Reading substitutions in a minibinder interface

The target is an immunity protein 35 domain-containing protein from Spirosoma.

Target sequence: MLTFESARELAQSYIHKMNENHVDYDPVYLSYLRRNDPTYTQVKTTLVLTDSQEESFGWIFFYNSKEFLETGNLSYALGGNSPIIINKQTGELWETGTAHPVEYYIEKYKAKIKTV

Starting binder sequence: MSEESKDDFKERMAEKGLPVPYPRGQPMIRLILKSKEDFEDFRKFLEEHKERLLSLVEDEELREYIEDSYKEIFGALERAEELAEKLLKKRRRR

Predicted complex (target, then binder):
């Protein structure tokens, strides 16, 4: 069974992997922004863990941009950065999604682990 | 849907010369849009973009993939709008 610190290390590794391939905008959003400013360019931010939430199965880890946390500049704040579930028994990392509130993914995950 | 299923659908889109709705991980949105008008305008843009893409695809599995992908993008927009509202309320209290 994982400690919180071990689970956080797993989440950190996942965030590091995202930072290696991360872009601040998906192509659709960038296309939208360029409608009014054709010279608009991507701004790269660095993702860091922020908060965590304990659950019966483990933890939920949240993240946002380092630049927002350090400066308070709202333009660096991220939306749609869906949290990560870490199972304390198995070490499984499960990506949530953005289509629903976090509560939906908590219940979906609980249902998933009951059938396995 | 499994990671392998998502990668398969992305490959199928690319083979047809069609754009992938969000090619990497999750559809993250920086809070450049802050007003209700901005979010509604982008939402309208997204709906139009989705409908244009769907007009090029007849395969039901691929159409479902497109619909599901846009659900994720619309959800990300909703999360961004919620965050923007929360952060702007904090500023007004000062």
């Amino acid at each position: 069974m994982l400690t919180f610190e071990s689970a956080r290390e797993l989440a950190q590794s996942y965030i590091h992997k995202m930072n290696e391939n991360h872009v601040d905008y998906d192509p659709v959003y960038l296309s939208y922004l360029r409608r009014n400013d054709p010279t608009y360019t991507q701004v790269k931010t660095t993702l860091v863990l922020t908060d965590s939430q304990e659950e019966s199965f483990g933890w939920i880890f949240f993240y946002n941009s380092k630049e927002f946390l350090e400066t308070g500049n709202l333009s660096y704040a991220l939306g749609g950065n869906s949290p990560i579930i870490i199972n304390k028994q198995t070490g499984e990392l499960w990506e949530t999604g953005t289509a629903h509130p976090v509560e939906y993914y908590i219940e979906k995950y609980k249902a998933k682990i009951k059938t396995v | 849907m499994s990671e392998e299923s998502k990668d398969d659908f992305k490959e199928r889109m690319a083979e047809k010369g069609l754009p992938v709705p969000y090619p990497r991980g999750q559809p993250m949105i920086r809070l450049i849009l802050k007003s209700k008008e901005d979010f509604e305008d982008f939402r309208k843009f997204l709906e139009e973009h989705k409908e244009r893409l769907l007009s090029l695809v007849e395969d039901e599995e691929l159409r479902e993939y497109i619909e599901d992908s846009y659900k994720e993008i619309f959800g990300a927009l909703e999360r961004a709008e919620e965050l923007a509202e929360k952060l702007l309320k904090k500023r007004r209290r000062r």

Every structure and binding effect here is computed, and none has been measured in a laboratory.

The binder's loop residue Leu33 rests against target Tyr29 and Tyr32. What does Leu33Phe do to binding?

Prediction: It impairs it. The mutant cannot be placed on the target with confidence, so crowding of the tyrosines by the larger ring is only a guess.

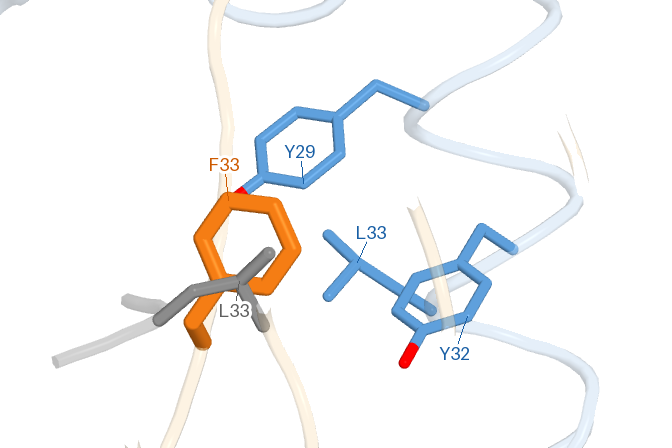
Leu33Phe laid onto the parent's pose, with the old side chain gray, the new one orange, and target Tyr29, Tyr32 and Leu33 blue. Only one of the repeated predictions is pictured each time, with dashes for its possible hydrogen bonds; the text follows the consensus of the predictions, so the two can differ.

Asp41, in the binder's second helix, lies against target Tyr32 and hydrogen-bonds to it. What is the net effect of Asp41Trp?

Prediction: A net loss in binding. Tryptophan still touches Tyr32, but the hydrogen bond disappears and the binder shifts. Extra bulk seems a poor exchange for that polar contact.

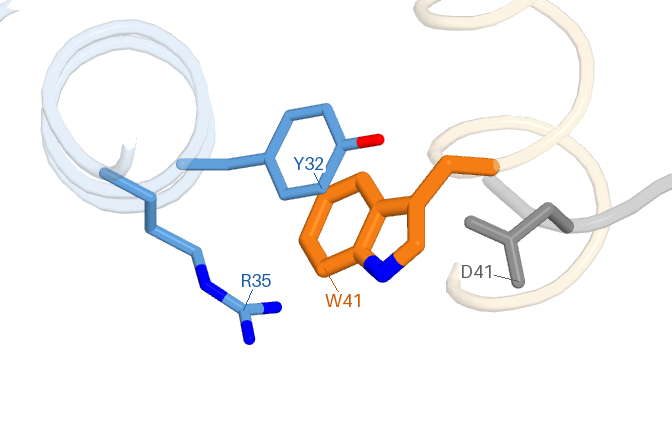
Asp41Trp beside target Tyr32 and Arg35.

Binder Arg24, in the loop, grazes target Val23, while Ile73, in the binder's third helix, has no lasting contact. Say we make Arg24Glu and Ile73Glu together: gain, loss, or no real change?

Prediction: Loss. Glu24 finds no steady partner, and Glu73 sits near target Asp26. Repulsion between these neighboring acids is plausible, though either substitution could be responsible.

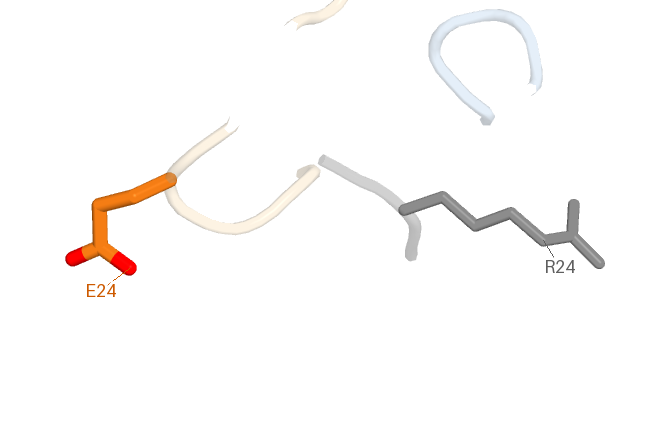
Arg24Glu, with the parent laid onto the new pose and no target residue near enough to draw.

Binder Asp41 bonds to target Tyr32, and Leu87, in the third helix, meets target Phe68 and Leu74. How does binding fare with Asp41Ile plus Leu87Trp?

Prediction: It suffers greatly, and no reliable pose emerges. Isoleucine cannot make the side-chain hydrogen bond and tryptophan may be too large, but we cannot separate their effects.

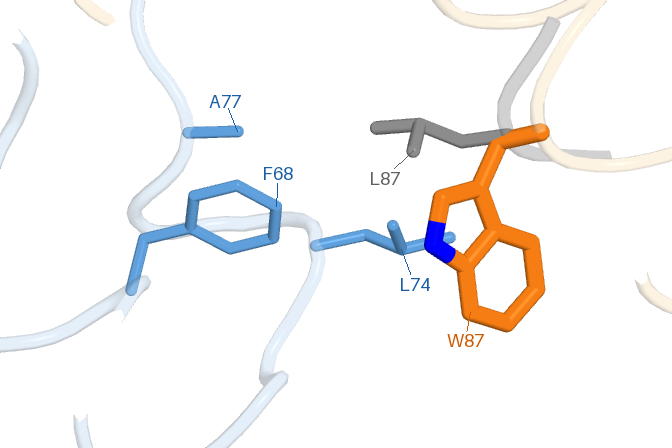
Leu87Trp laid onto the parent's pose, near target Phe68, Leu74 and Ala77.

The binder's loop residue Pro27 only brushes target Asp26, Gly79, Gly80 and Thr98. What is the net effect of Pro27Val?

Prediction: A large gain in binding, and this mutant becomes the parent. Valine also touches the target only lightly, but the surrounding contacts change. Binder Pro19 and Pro21 now meet target Pro27 and Val28, and the backbone of binder Tyr22 bonds to target Asp26, while binder Pro23 and Gln26 give up contacts. Removing proline's backbone constraint probably lets the loop settle differently.

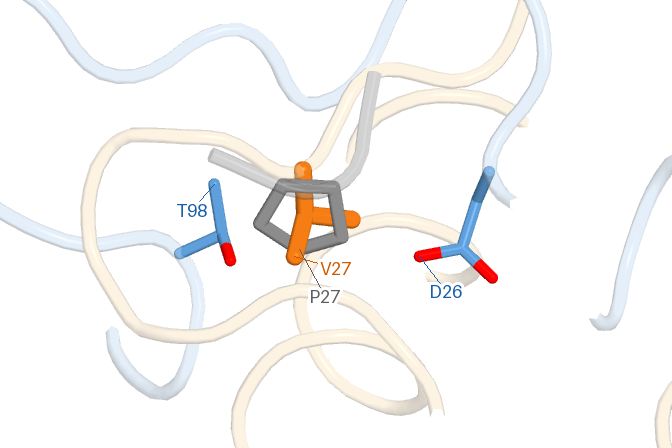
Pro27Val with target Asp26 and Thr98.

In this parent, loop residue Arg30 forms a salt bridge with target Asp24, lies along target Tyr25, Tyr76 and Leu78, and bonds to the backbone of target Ser75. Suppose we introduce Arg30Pro: gain, loss, or neither?

Prediction: A large loss. Proline touches target Tyr25 and Tyr29 and keeps a backbone hydrogen bond to the latter, but the salt bridge and the Ser75 bond vanish. It likely lacks the reach, as well as the charge, that this site favors.

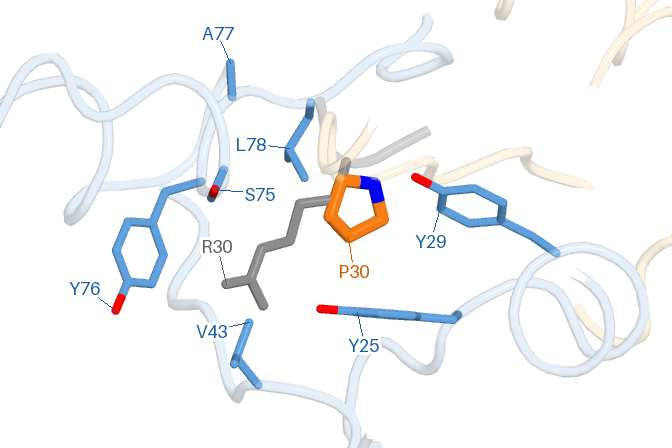
Arg30Pro among target Tyr25, Tyr29, Ser75, Tyr76 and Leu78.

The binder's loop residue Leu31 sits against target Ala77, with a hydrogen bond between their backbones. Tyr70, in the third helix, skims target Val28. What do Leu31Asp and Tyr70His together do to binding?

Prediction: They impair it severely. The binder shifts, Asp31 only grazes target Ser75, and His70 has no stable contact. Losing the Ala77 pairing is a likely cause, although Tyr70His may contribute.

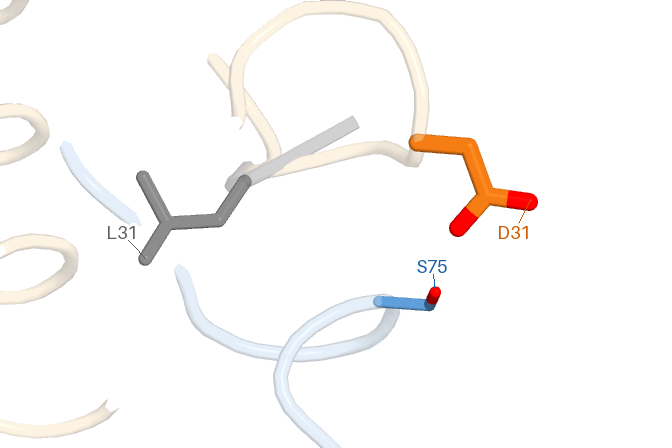
Leu31Asp near target Ser75, with the parent laid onto the new pose.

Leu83, in the binder's third helix, lightly touches target Leu78 and Gly79. What is the net result of Leu83Lys?

Prediction: A net loss in binding, even though lysine hydrogen-bonds to the backbone of Leu78. That bond may not repay the cost of drawing a charge partly out of water.

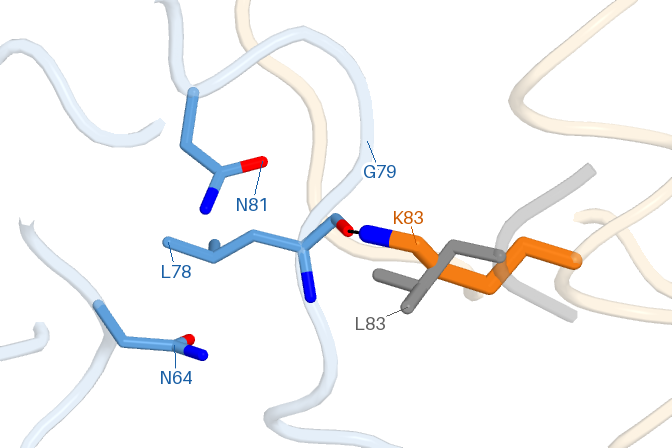
Leu83Lys with target Asn64, Leu78, Gly79 and Asn81.

Glu72, in the same helix, makes a network of hydrogen bonds with target Thr98 and Ala99. Say we build Glu72Arg: gain, loss, or no real change?

Prediction: A large loss. Of that network, only the bond from the binder's backbone to Thr98 survives. A carboxylate can accept hydrogen bonds from backbone amides and a hydroxyl, a role that arginine, a donor, presumably cannot fill.

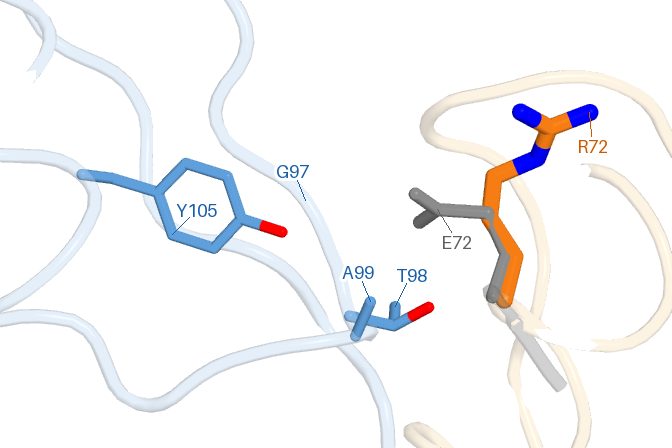
Glu72Arg beside target Gly97, Thr98, Ala99 and Tyr105.

In the binder's second helix, Asp38 just reaches target Tyr32, and Phe42 nestles against target Tyr29 and Tyr32. How does binding respond to Asp38Glu with Phe42Trp?

Prediction: It falls sharply. Tryptophan keeps both tyrosine contacts and both new residues bond to Tyr32 through their backbones, so the local contacts do not explain the result. Farther away, binder Arg24 loses its bonds to target Glu95 and Thr96.

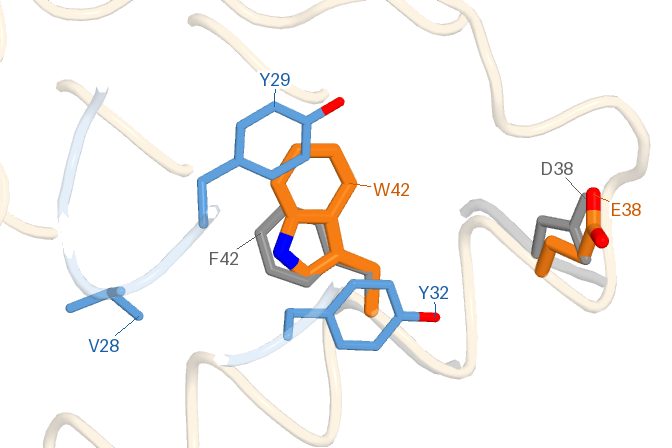
Phe42Trp and Asp38Glu with target Val28, Tyr29 and Tyr32.

Binder Leu31 pairs with target Ala77, and His49, in the second helix, touches target Val28. What is the net effect of Leu31His plus His49Tyr?

Prediction: A large loss in binding. Tyr49 retains Val28, but the pose moves and His31 trades Ala77 for a backbone bond to target Ser75. Both mutants that replace Leu31 lose this pairing, which suggests leucine helps seat it, though neither changes it alone.

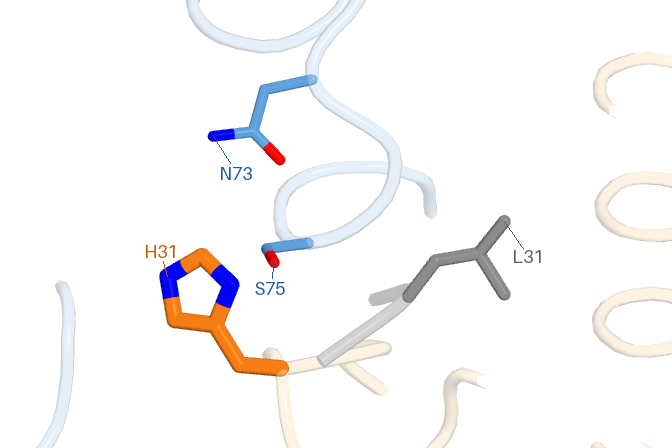
Leu31His near target Asn73 and Ser75, with the parent laid onto the new pose.

The binder's loop residue Tyr22 contacts target Val23, Asp26 and Pro27, while Ile66, in the third helix, has no regular partner on the target. With Tyr22Leu and Ile66Val, do we get a gain, a loss, or no real change?

Prediction: A gain, and both substitutions pass into the parent. Leu22 keeps the Asp26 and Pro27 contacts, including its backbone bond to Asp26, and Val66 stays off the interface. No new contact explains the improvement, and neither substitution can take sole credit.

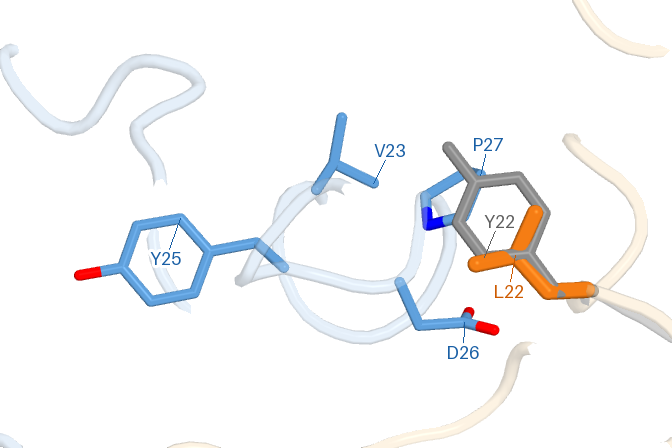
Tyr22Leu beside target Val23, Tyr25, Asp26 and Pro27.

Binder Leu83 still only brushes target Leu78 and Gly79. What does Leu83Lys do to binding in the new parent?

Prediction: It impairs it again. Lysine bonds to target Asn81 as well as the Leu78 backbone, but binder Ala76, Arg79 and Ala80 lose their contacts with target Gly79 and Gly80. Here too, accommodating the charge seems to cost more than its bonds return.

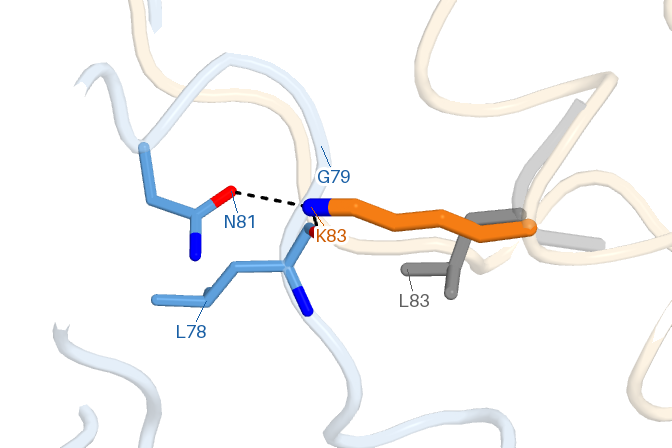
Leu83Lys with target Leu78, Gly79 and Asn81.

Binder Arg30 retains its salt bridge to target Asp24 and its contacts with target Tyr25, Ser75, Tyr76 and Leu78. What is the net effect of Arg30Pro in this background?

Prediction: A large loss in binding. Proline again reaches only target Tyr25 and Tyr29, and binder Met28 leaves target His22 and Leu47. The repeat supports the idea that arginine anchors the loop, although proline's rigidity may also matter.

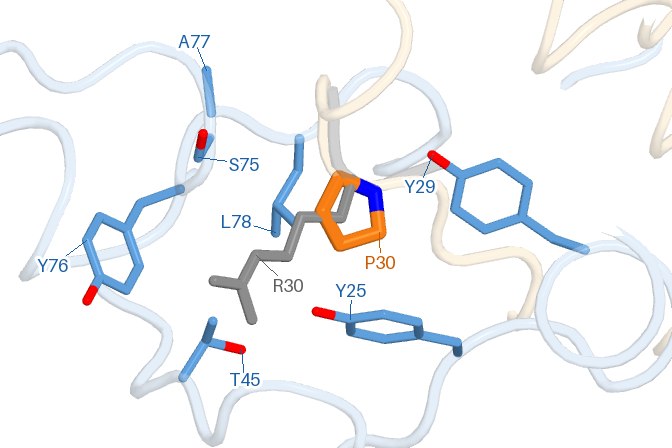
Arg30Pro among target Tyr25, Tyr29, Ser75, Tyr76 and Leu78.

The binder's loop residue Gln26 makes no persistent contact in this parent. Say we engineer Gln26Lys: gain, loss, or no real change?

Prediction: No real change, so the parent stays. Lysine forms a salt bridge with target Glu95, but competition from water may leave that pairing worth little.

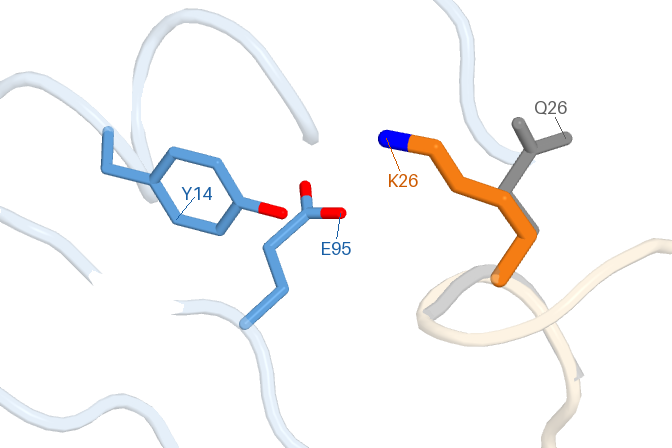
Gln26Lys with target Tyr14 and Glu95.

Binder Ile32, also in the loop, leans on target Leu33. How does Ile32Val affect binding?

Prediction: It has no appreciable effect, and isoleucine is kept. Valine makes the same contact, so the extra carbon appears dispensable.

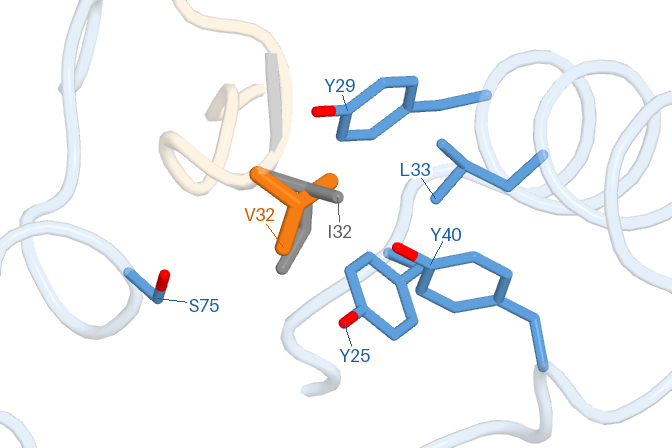
Ile32Val near target Tyr25, Tyr29, Leu33 and Tyr40.

The best design overall carries Tyr22Leu, Pro27Val and Ile66Val. Its interface is modelled with confidence, and it is predicted to bind far better than the starting binder.

Final binder sequence: MSEESKDDFKERMAEKGLPVPLPRGQVMIRLILKSKEDFEDFRKFLEEHKERLLSLVEDEELREYVEDSYKEIFGALERAEELAEKLLKKRRRR

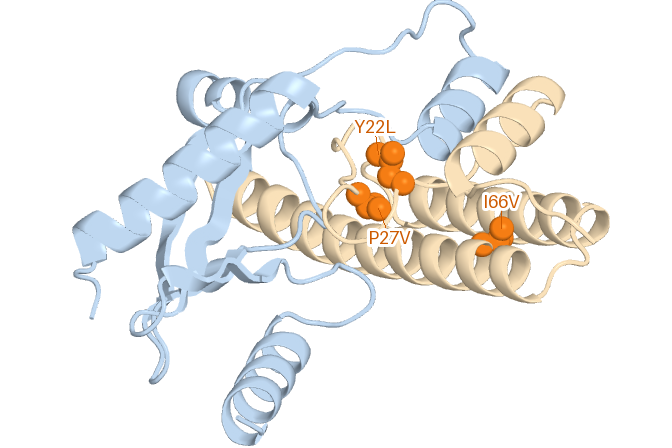
The final complex, with the target pale blue, the binder pale orange, and the Tyr22Leu, Pro27Val and Ile66Val side chains as orange spheres.

So what does this target want from a binder? The predictions favor a loop that pairs backbone to backbone with it, binder Ile29 with target Gly79 and binder Leu31 with target Ala77. Between those binder residues, they favor the long, positive Arg30, which reaches target Asp24. Valine is preferred to proline at binder position 27, either isoleucine or valine serves at 32, and binder Leu22 and Val66 are favored as a pair.

Around target Val28, Tyr29 and Tyr32, the best models place the binder's hydrophobic Leu33, Phe42 and Phe45, with the small, polar Asp41 bonding to Tyr32. At target Thr98 and Ala99, they favor a hydrogen-bond acceptor, binder Glu72.

In the binder, the predictions argue against proline at 30, larger aromatic residues at 33 or 41, and positive charge at 72 or 83. Less certainly, since these come only with other substitutions, they disfavor polar residues at 31, tryptophan at 42 or 87, and an acid at 73. An added hydrogen bond or salt bridge is not by itself enough to improve predicted binding.